Biochemist: The target is a bacterial glutaredoxin, with this sequence: MSDTLELYYMPTCPFCRRVLNYMEVHNIDIPRHDITSEPTARTTLEEQGGKMQVPCLFINGKPLFESDDIITFLETAFHVNDEGDQSIQDVVQTEAGD

The starting binder is a nanobody, numbered sequentially along its chain: ELQLVESGGGLVQAGGSLTVSCAASGFTDGVRYAGWSRQAPGKERELVAGIFANGFLYYADTVKGRFTISRDNAKNTLYLQMNSLKPEDTAMYYCARRVLVDEIRGIDRWYWGQGTQVTVSG

Folding the sequences together gives this model.
Amino acid sequence: MSDTLELYYMPTCPFCRRVLNYMEVHNIDIPRHDITSEPTARTTLEEQGGKMQVPCLFINGKPLFESDDIITFLETAFHVNDEGDQSIQDVVQTEAGD
Amino acid sequence: ELQLVESGGGLVQAGGSLTVSCAASGFTDGVRYAGWSRQAPGKERELVAGIFANGFLYYADTVKGRFTISRDNAKNTLYLQMNSLKPEDTAMYYCARRVLVDEIRGIDRWYWGQGTQVTVSG
């Protein structure tokens, strides 16, 4: 993975917890910035993200909002389907010959 | 029963151009993500380009400015236009979709094609 990834979040936000839990289960180590406790994180999110919405994943400086889209990115970028998918659906449709 | 079929791969000279296509067969609503990944021999699969539900466009830094992802909804087809090709772009190119298949339960499903080979010589 050559992308620069940074997650902006709040600990009390359920959508943020979905992303954080996903990262923990799949051993995804992305720098994270708590906008309620880190002095400059709120300002960075507003200025570079364009809105005060969490969770926000910056991908090479470009903001991706919405936990479902963030999880979709993580799944394909970190090959989660190869390591035991957390999705209710498995990837059977694309598996060869079984 | 959604199936994805890639086409358009082949052998091309360095500096050349190629378009790969991914046709979807079957009806599908709720496309949350459509994109391209690639895998070169001896390497892990990598995300190349993608279109997310909110309109966010992703391009890997290694292809930014050279590759363009697009889709034709009438043909249910995803495209990757590849320009200024380099030997490092040699890989099997896979298309993928993530589709919301049960809106009430919030169930998403991944669909992958079987890939199309792109080989860049020179």

Every structure and outcome we discuss is computed, and none is measured.

Is the binder's Phe52→Tyr variant predicted to bind the target more strongly?

Structural biologist: No, it is predicted to bind far more weakly. Phe52, in CDR2, rests against the target's helical Asp69, Thr72 and Phe73, whereas the tyrosine variant has no reliable docking arrangement. Perhaps the added hydroxyl lacks room or a hydrogen-bond partner. The starting design remains the incumbent, our best so far.

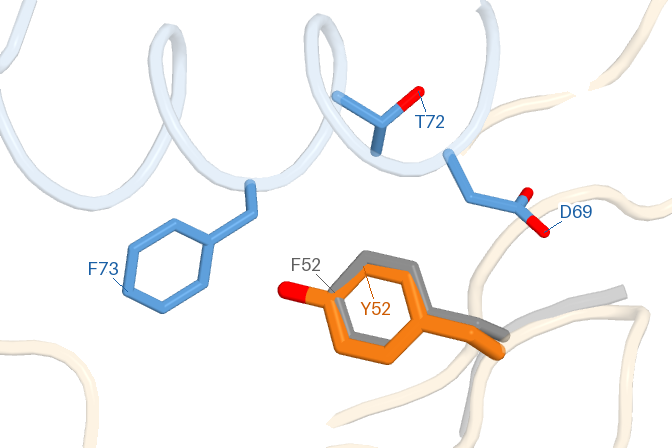
Phe52→Tyr, with the old side chain gray, the new one orange, and target residues Asp69, Thr72 and Phe73 blue. Each close-up shows one of several predicted models, with close polar atoms joined by dashes; some don't hold up in repeat predictions, and the text doesn't count them.

Biochemist: Does Arg32→Lys/Leu57→Trp reduce the binder's predicted affinity?

Structural biologist: No, it raises it, and both edits enter the incumbent. In CDR1, Lys32 keeps arginine's salt bridge to target Asp68. In CDR2, Trp57 keeps the backbone hydrogen bond to target Lys62 and also lays its broad ring against that residue. The binder shifts, bringing its Tyr33 against target Thr76 and its Leu47 against target Ala77. The extra packing may explain the gain, but neither edit can be credited alone.

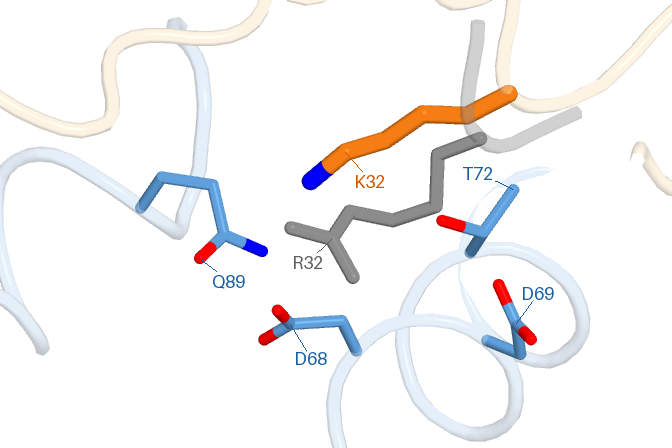
Arg32→Lys, with target residues Asp68, Asp69, Thr72 and Gln89.

Biochemist: What's the binding outcome of Asp108→Leu/Trp110→Arg?

Structural biologist: A large predicted reduction. Both sit in CDR3. Asp108 only grazes target Ser87 and Gln89, but Trp110 lies across target Thr72, Glu75, Thr76 and Asn81 and hydrogen-bonds to Glu75. The variant cannot be placed with confidence. Losing the ring is a plausible cause, though this step doesn't separate the edits.

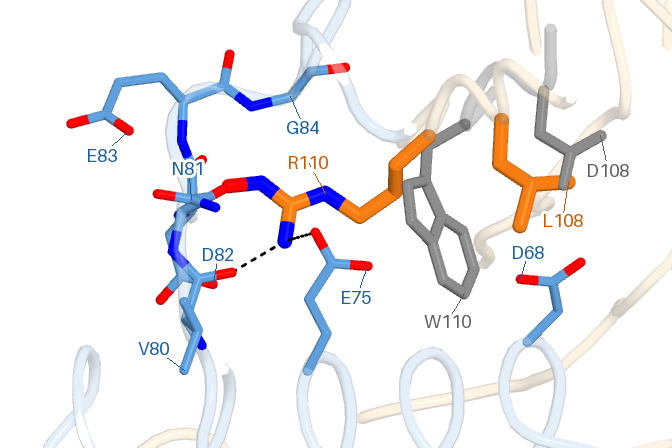
Asp108→Leu/Trp110→Arg, with target residues including Glu75, Asn81 and Asp82.

Biochemist: Say we put Tyr33→Gln into the binder. Gain, loss, or no real change?

Structural biologist: A large predicted loss. Tyr33, in CDR1, covers the target's Thr72 and Thr76, and with glutamine no dependable complex emerges. A flexible amide probably cannot replace a flat ring against those threonines.

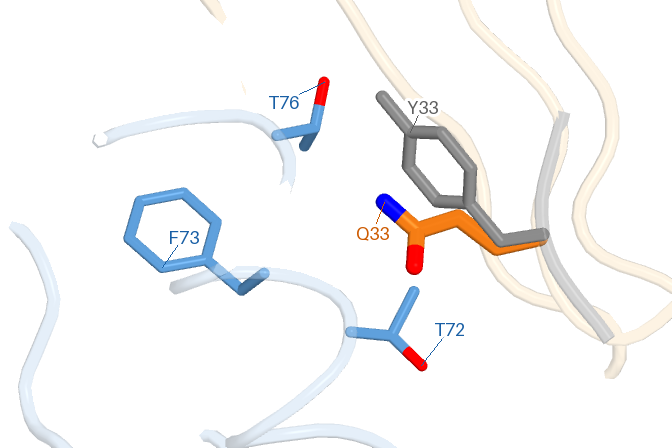
Tyr33→Gln laid onto the earlier design's pose, beside target Thr72, Phe73 and Thr76.

Biochemist: Is the Trp110→Tyr variant expected to bind more strongly?

Structural biologist: No, far more weakly in this prediction. Tryptophan spans target Thr72, Glu75, Thr76 and Asn81, while the variant's placement is too uncertain to assign contacts. Being aromatic seems insufficient here; the size of the indole and its hydrogen bond to Glu75 may both matter.

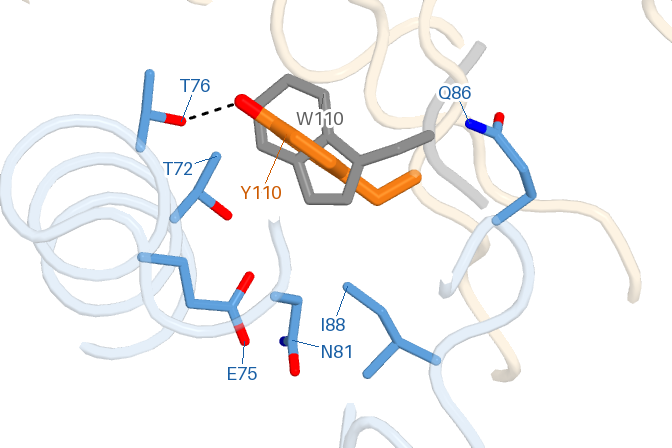
Trp110→Tyr, with target residues including Thr72, Glu75, Thr76 and Asn81.

Biochemist: Does Phe56→Trp reduce affinity?

Structural biologist: No, it leaves predicted affinity about as is. Either ring at this CDR2 position contacts the target's strand residues Ile59, Lys62, Pro63 and Leu64. Tryptophan adds a hydrogen bond to the Pro63 backbone, and binder Arg98 gains one to target Thr72. Phenylalanine apparently covers the patch well enough already, and it stays.

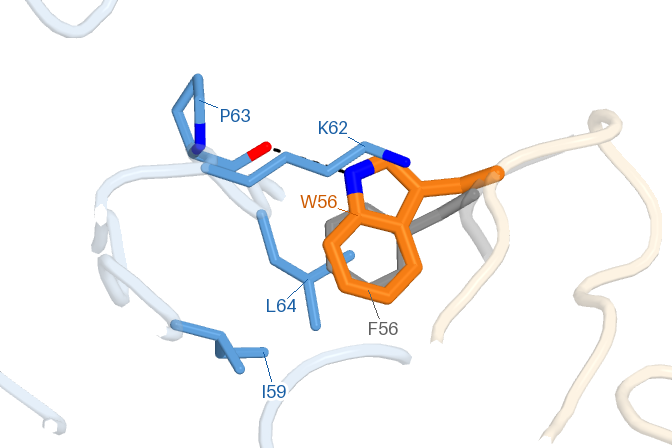
Phe56→Trp, with target residues Ile59, Lys62, Pro63 and Leu64.

Biochemist: What does Tyr58→Asn do to binding?

Structural biologist: It brings a large predicted reduction. Tyr58, in CDR2, leans on the target's Asp3, Ile59 and Phe73 and hydrogen-bonds to Asp3. The variant finds no convincing fit. Asparagine is probably too short and polar to cover the hydrophobic surface where the target's strand and helix meet.

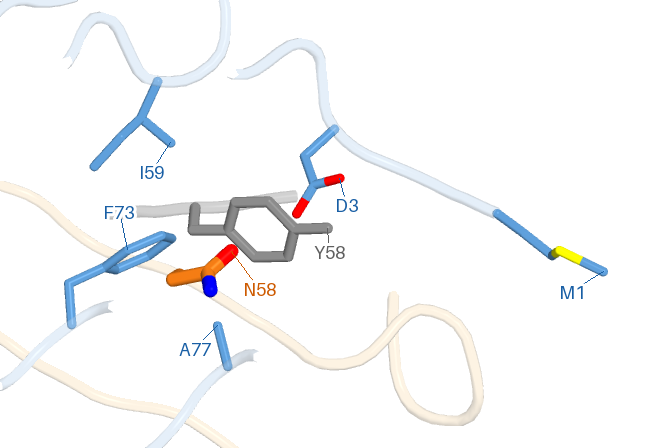
Tyr58→Asn, with target residues including Asp3, Ile59 and Phe73.

Biochemist: Suppose the next step is Asn54→Ile/Asp108→Ala. Gain, loss, or no real change?

Structural biologist: A predicted loss. In CDR2, Ile54 presses against target Asp69, which asparagine only brushed. Ala108 trades marginal contact with target Ser87 and Gln89 for marginal contact with Ile88. Meanwhile, binder Tyr33 loses its packing against target Thr76, as does binder Trp57 against target Lys62. A hydrophobic group beside a carboxylate may be poor compensation, but either edit could be responsible.

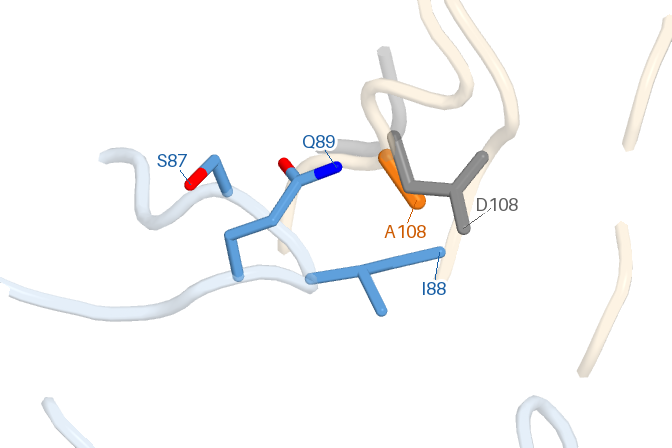
Asp108→Ala, with target residues Ser87, Ile88 and Gln89.

Biochemist: Is Trp57→Pro predicted to strengthen binding?

Structural biologist: No, it is predicted to weaken it greatly. Trp57 meets target Lys62 through both its ring and a backbone hydrogen bond, and the proline variant has no trustworthy bound structure. Proline lacks an amide hydrogen and constrains the chain, so it may disrupt that backbone pairing.

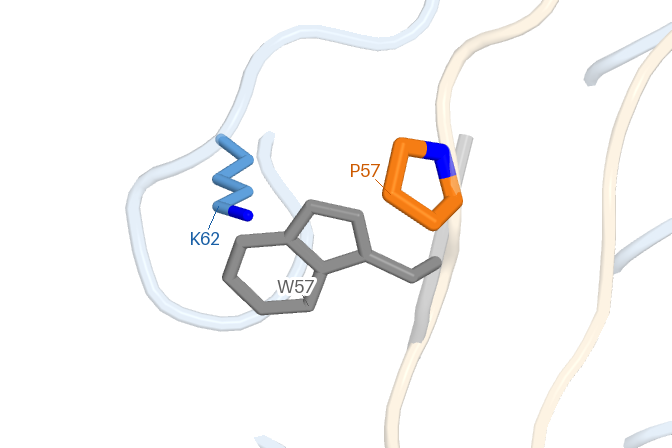
Trp57→Pro, beside target Lys62.

Biochemist: Does Trp57→Leu/Trp110→Tyr reduce affinity?

Structural biologist: Yes, it reduces the computed affinity. Leu57 preserves the backbone bond to target Lys62 but gives up the packing. Tyr110 rests only on target Glu75, and its hydrogen bond goes to target Thr76 instead. The binder moves, and its Phe52 loses contact with target Asp69. Smaller side chains seem to cover less of the target, although this variant does dock, unlike Trp110→Tyr alone earlier.

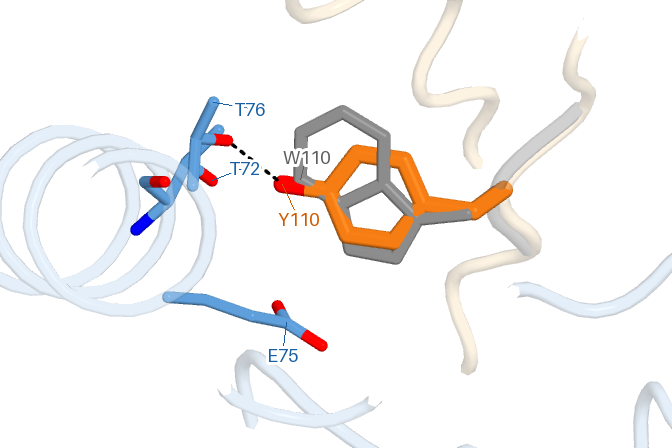
Trp110→Tyr with the old binder laid onto the new pose, beside target Thr72, Glu75 and Thr76.

Biochemist: What's the binding outcome of Tyr33→Asn?

Structural biologist: A large predicted reduction. Where the ring lay over target Thr72 and Thr76, there is now no well-defined interface. Asparagine and glutamine fare alike, which suggests that hydrogen-bonding ability cannot substitute for tyrosine's packing surface.

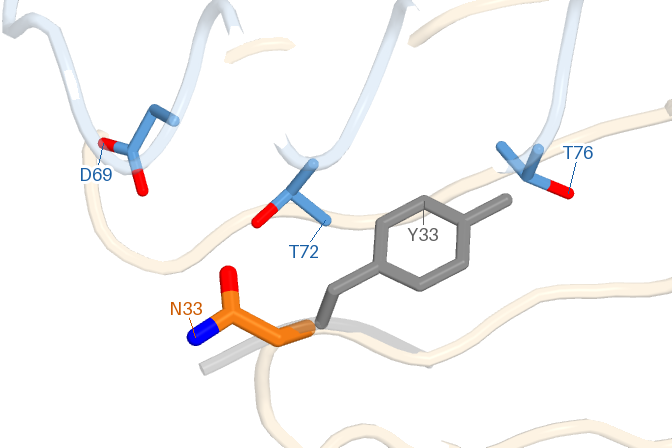
Tyr33→Asn laid onto the earlier design's pose, beside target Asp69, Thr72 and Thr76.

Biochemist: Say we introduce Arg98→Gln/Trp110→Asn. Gain, loss, or no real change?

Structural biologist: A large computed loss. Arg98, in CDR3, contacts target Thr72 and forms a salt bridge with target Glu75, and Trp110 engages those same residues. The variant gives no credible complex. Removing both the charge and the ring probably undermines the hold on this helix, though their shares are unknown.

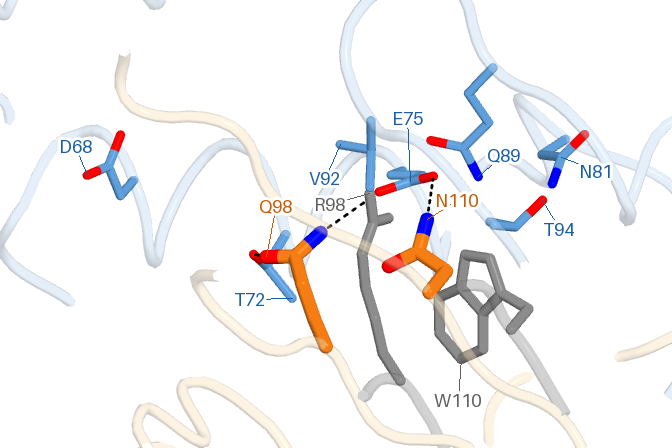
Arg98→Gln/Trp110→Asn, with target residues including Thr72, Glu75 and Asn81.

Biochemist: Is the Arg98→Lys variant predicted to bind more strongly?

Structural biologist: Yes, it is predicted to, and Lys98 joins the incumbent. It retains the salt bridge to target Glu75 and the packing against target Thr72, and adds a hydrogen bond to that threonine. The binder's framework Asp61 also gains a hydrogen bond to target Asn60. Lysine's compact charged tip may fit here better than arginine's broad one.

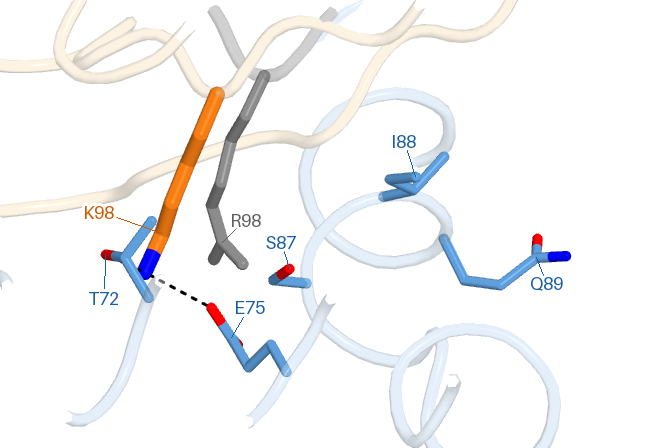
Arg98→Lys, with target residues including Thr72 and Glu75.

Biochemist: Does Phe56→Tyr lower affinity?

Structural biologist: No, predicted affinity holds about level, so Phe56 stays. Tyrosine covers the same target residues, Ile59, Lys62, Pro63 and Leu64, and hydrogen-bonds to the Lys62 backbone. Elsewhere, binder Arg45 loses a hydrogen bond to target Asn81, while binder Asp61 no longer sits near the like charge of target Asp3. As with tryptophan, the ring seems to matter more than an extra polar contact.

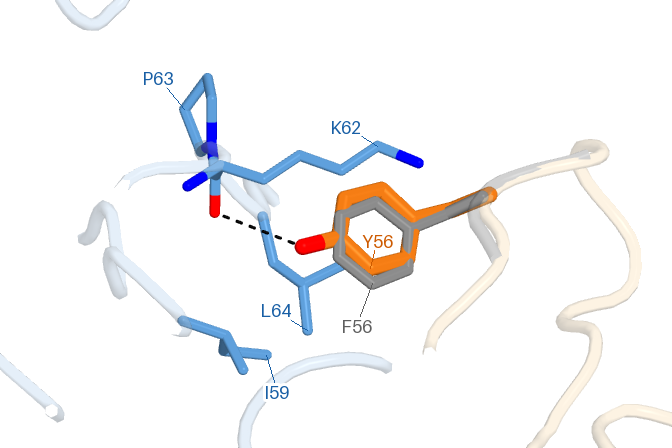
Phe56→Tyr, with target residues Ile59, Lys62, Pro63 and Leu64.

Biochemist: How does binding respond to Val101→Trp?

Structural biologist: No meaningful shift is predicted, and valine is kept. Neither side chain at this CDR3 position touches the target consistently, so the added bulk presumably has nothing to grip.

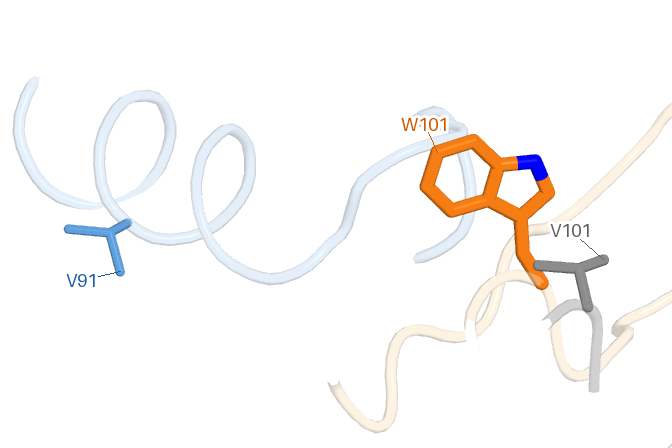
Val101→Trp, with target Val91.

Biochemist: Suppose Trp57→Leu/Trp110→Tyr goes into the incumbent, now carrying Lys98. Gain, loss, or no real change?

Structural biologist: A predicted loss again. Leu57 keeps only the backbone bond to target Lys62. Tyr110 now reaches target Glu75, Thr76 and Asn81, but misses Thr72 and hydrogen-bonds to Thr76 in place of Glu75. The binder repositions, separating its Phe52 from target Asp69 and breaking its Asp61 bond to target Asn60. Lys98 apparently does not rescue this pair.

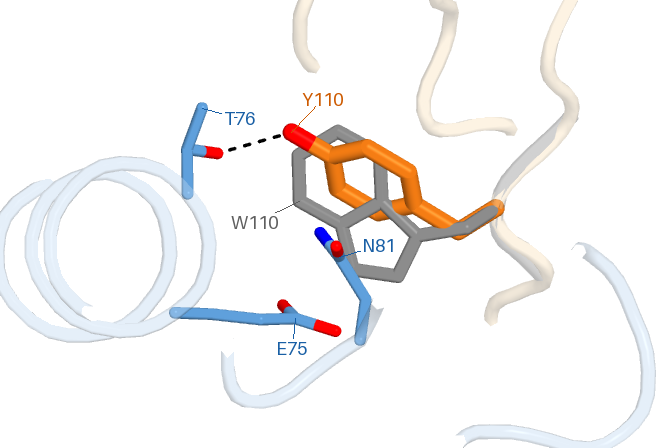
Trp110→Tyr with the old binder laid onto the new pose, beside target Glu75, Thr76 and Asn81.

Biochemist: Is Tyr59→Asp expected to strengthen binding?

Structural biologist: Yes, modelled binding is stronger, and Asp59 is carried forward. This CDR2 position goes from skimming target Asn60 to making a backbone hydrogen bond with it. Binder Phe52 gains contact with target Leu64, and binder Asp61 gains a backbone bond to target Asp3. In exchange, the binder loses hydrogen bonds from Arg45 to target Asn81 and from Tyr58 to target Asp3, plus Trp57's packing against target Lys62. Since the new bonds involve backbone, the smaller residue may help by letting the chain settle closer.

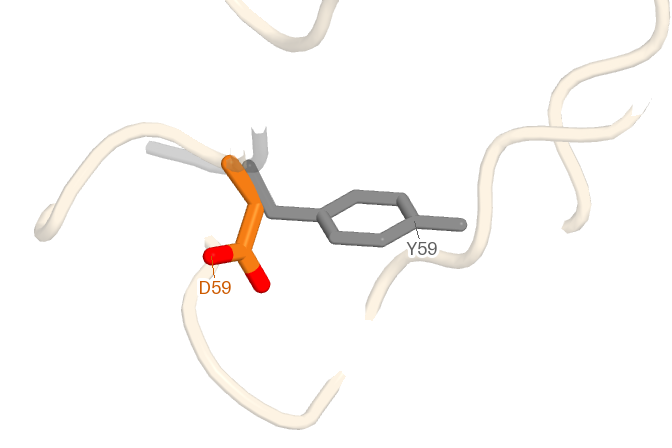
Tyr59→Asp, with no target residue near enough to be drawn.

Biochemist: Does Trp110→Tyr alone reduce this incumbent's affinity?

Structural biologist: Yes, predicted affinity falls, though less steeply than when this edit stood alone before. Tyrosine contacts target Glu75 and Asn81 and hydrogen-bonds to Thr76, but loses tryptophan's packing against both target threonines and its bond to Glu75. The binder shifts, and its Asp61 approaches the like-charged target Asp3. With Trp57 unchanged, this step ties the loss to position 110.

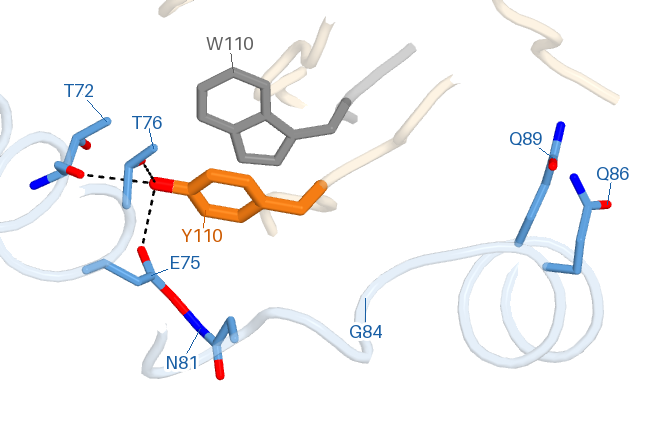
Trp110→Tyr, with target residues including Thr72, Glu75, Thr76 and Asn81.

Biochemist: What's the binding outcome of Arg109→Leu?

Structural biologist: No meaningful predicted shift, so arginine stays. In CDR3, Arg109 hardly reaches target Asp90, whereas leucine settles against target Asp85, Ile88 and Gln89 as the binder moves. The contacts don't explain why that brings no benefit.

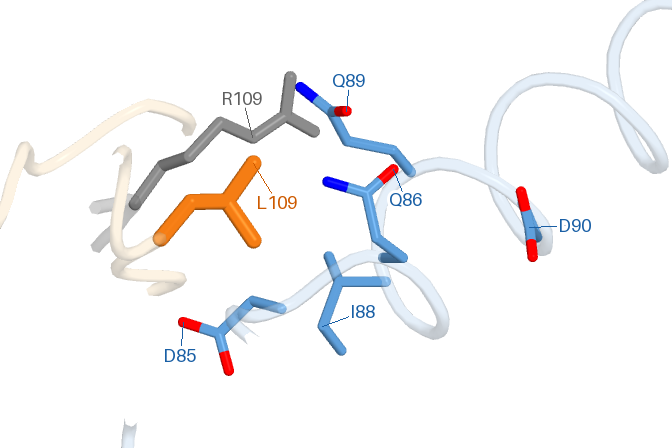
Arg109→Leu, with target residues including Asp85, Ile88, Gln89 and Asp90.

Biochemist: Which design comes out best overall?

Structural biologist: The one carrying Arg32→Lys/Leu57→Trp/Tyr59→Asp/Arg98→Lys. It is predicted to bind far better than the start, and its interface is confidently modelled.

Its sequence is: ELQLVESGGGLVQAGGSLTVSCAASGFTDGVKYAGWSRQAPGKERELVAGIFANGFWYDADTVKGRFTISRDNAKNTLYLQMNSLKPEDTAMYYCARKVLVDEIRGIDRWYWGQGTQVTVSG

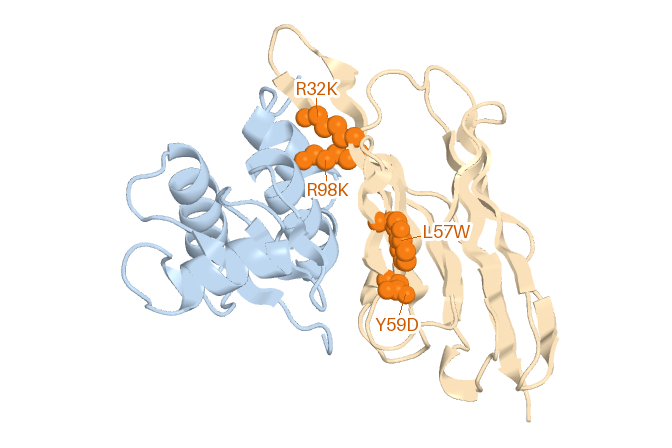
The whole final complex, with the target pale blue, the binder pale orange, and side chains that differ from the start as orange spheres.

Biochemist: So what does this target want from a binder?

Structural biologist: The predictions favor aromatic cover over the target's helical surface around Thr72, Phe73 and Thr76 and the neighboring strands. On the binder, that means tyrosine at 33 and 58, phenylalanine at 52 and tryptophan at 110, while phenylalanine, tyrosine and tryptophan serve comparably at 56. They favor a positive charge at 98, preferably lysine, opposite target Glu75. They also favor backbone hydrogen bonds from binder Trp57, Asp59 and Asp61 to target Lys62, Asn60 and Asp3, respectively. The framework takes part too, with Leu47 against the helix and Arg45 paired with target Asp82, though no step varies either.

They argue against amide side chains at 33 or 58, an added hydroxyl at 52, proline at 57 and a smaller ring at 110. Extra hydrophobic surface at 101 or 109 brings no predicted advantage.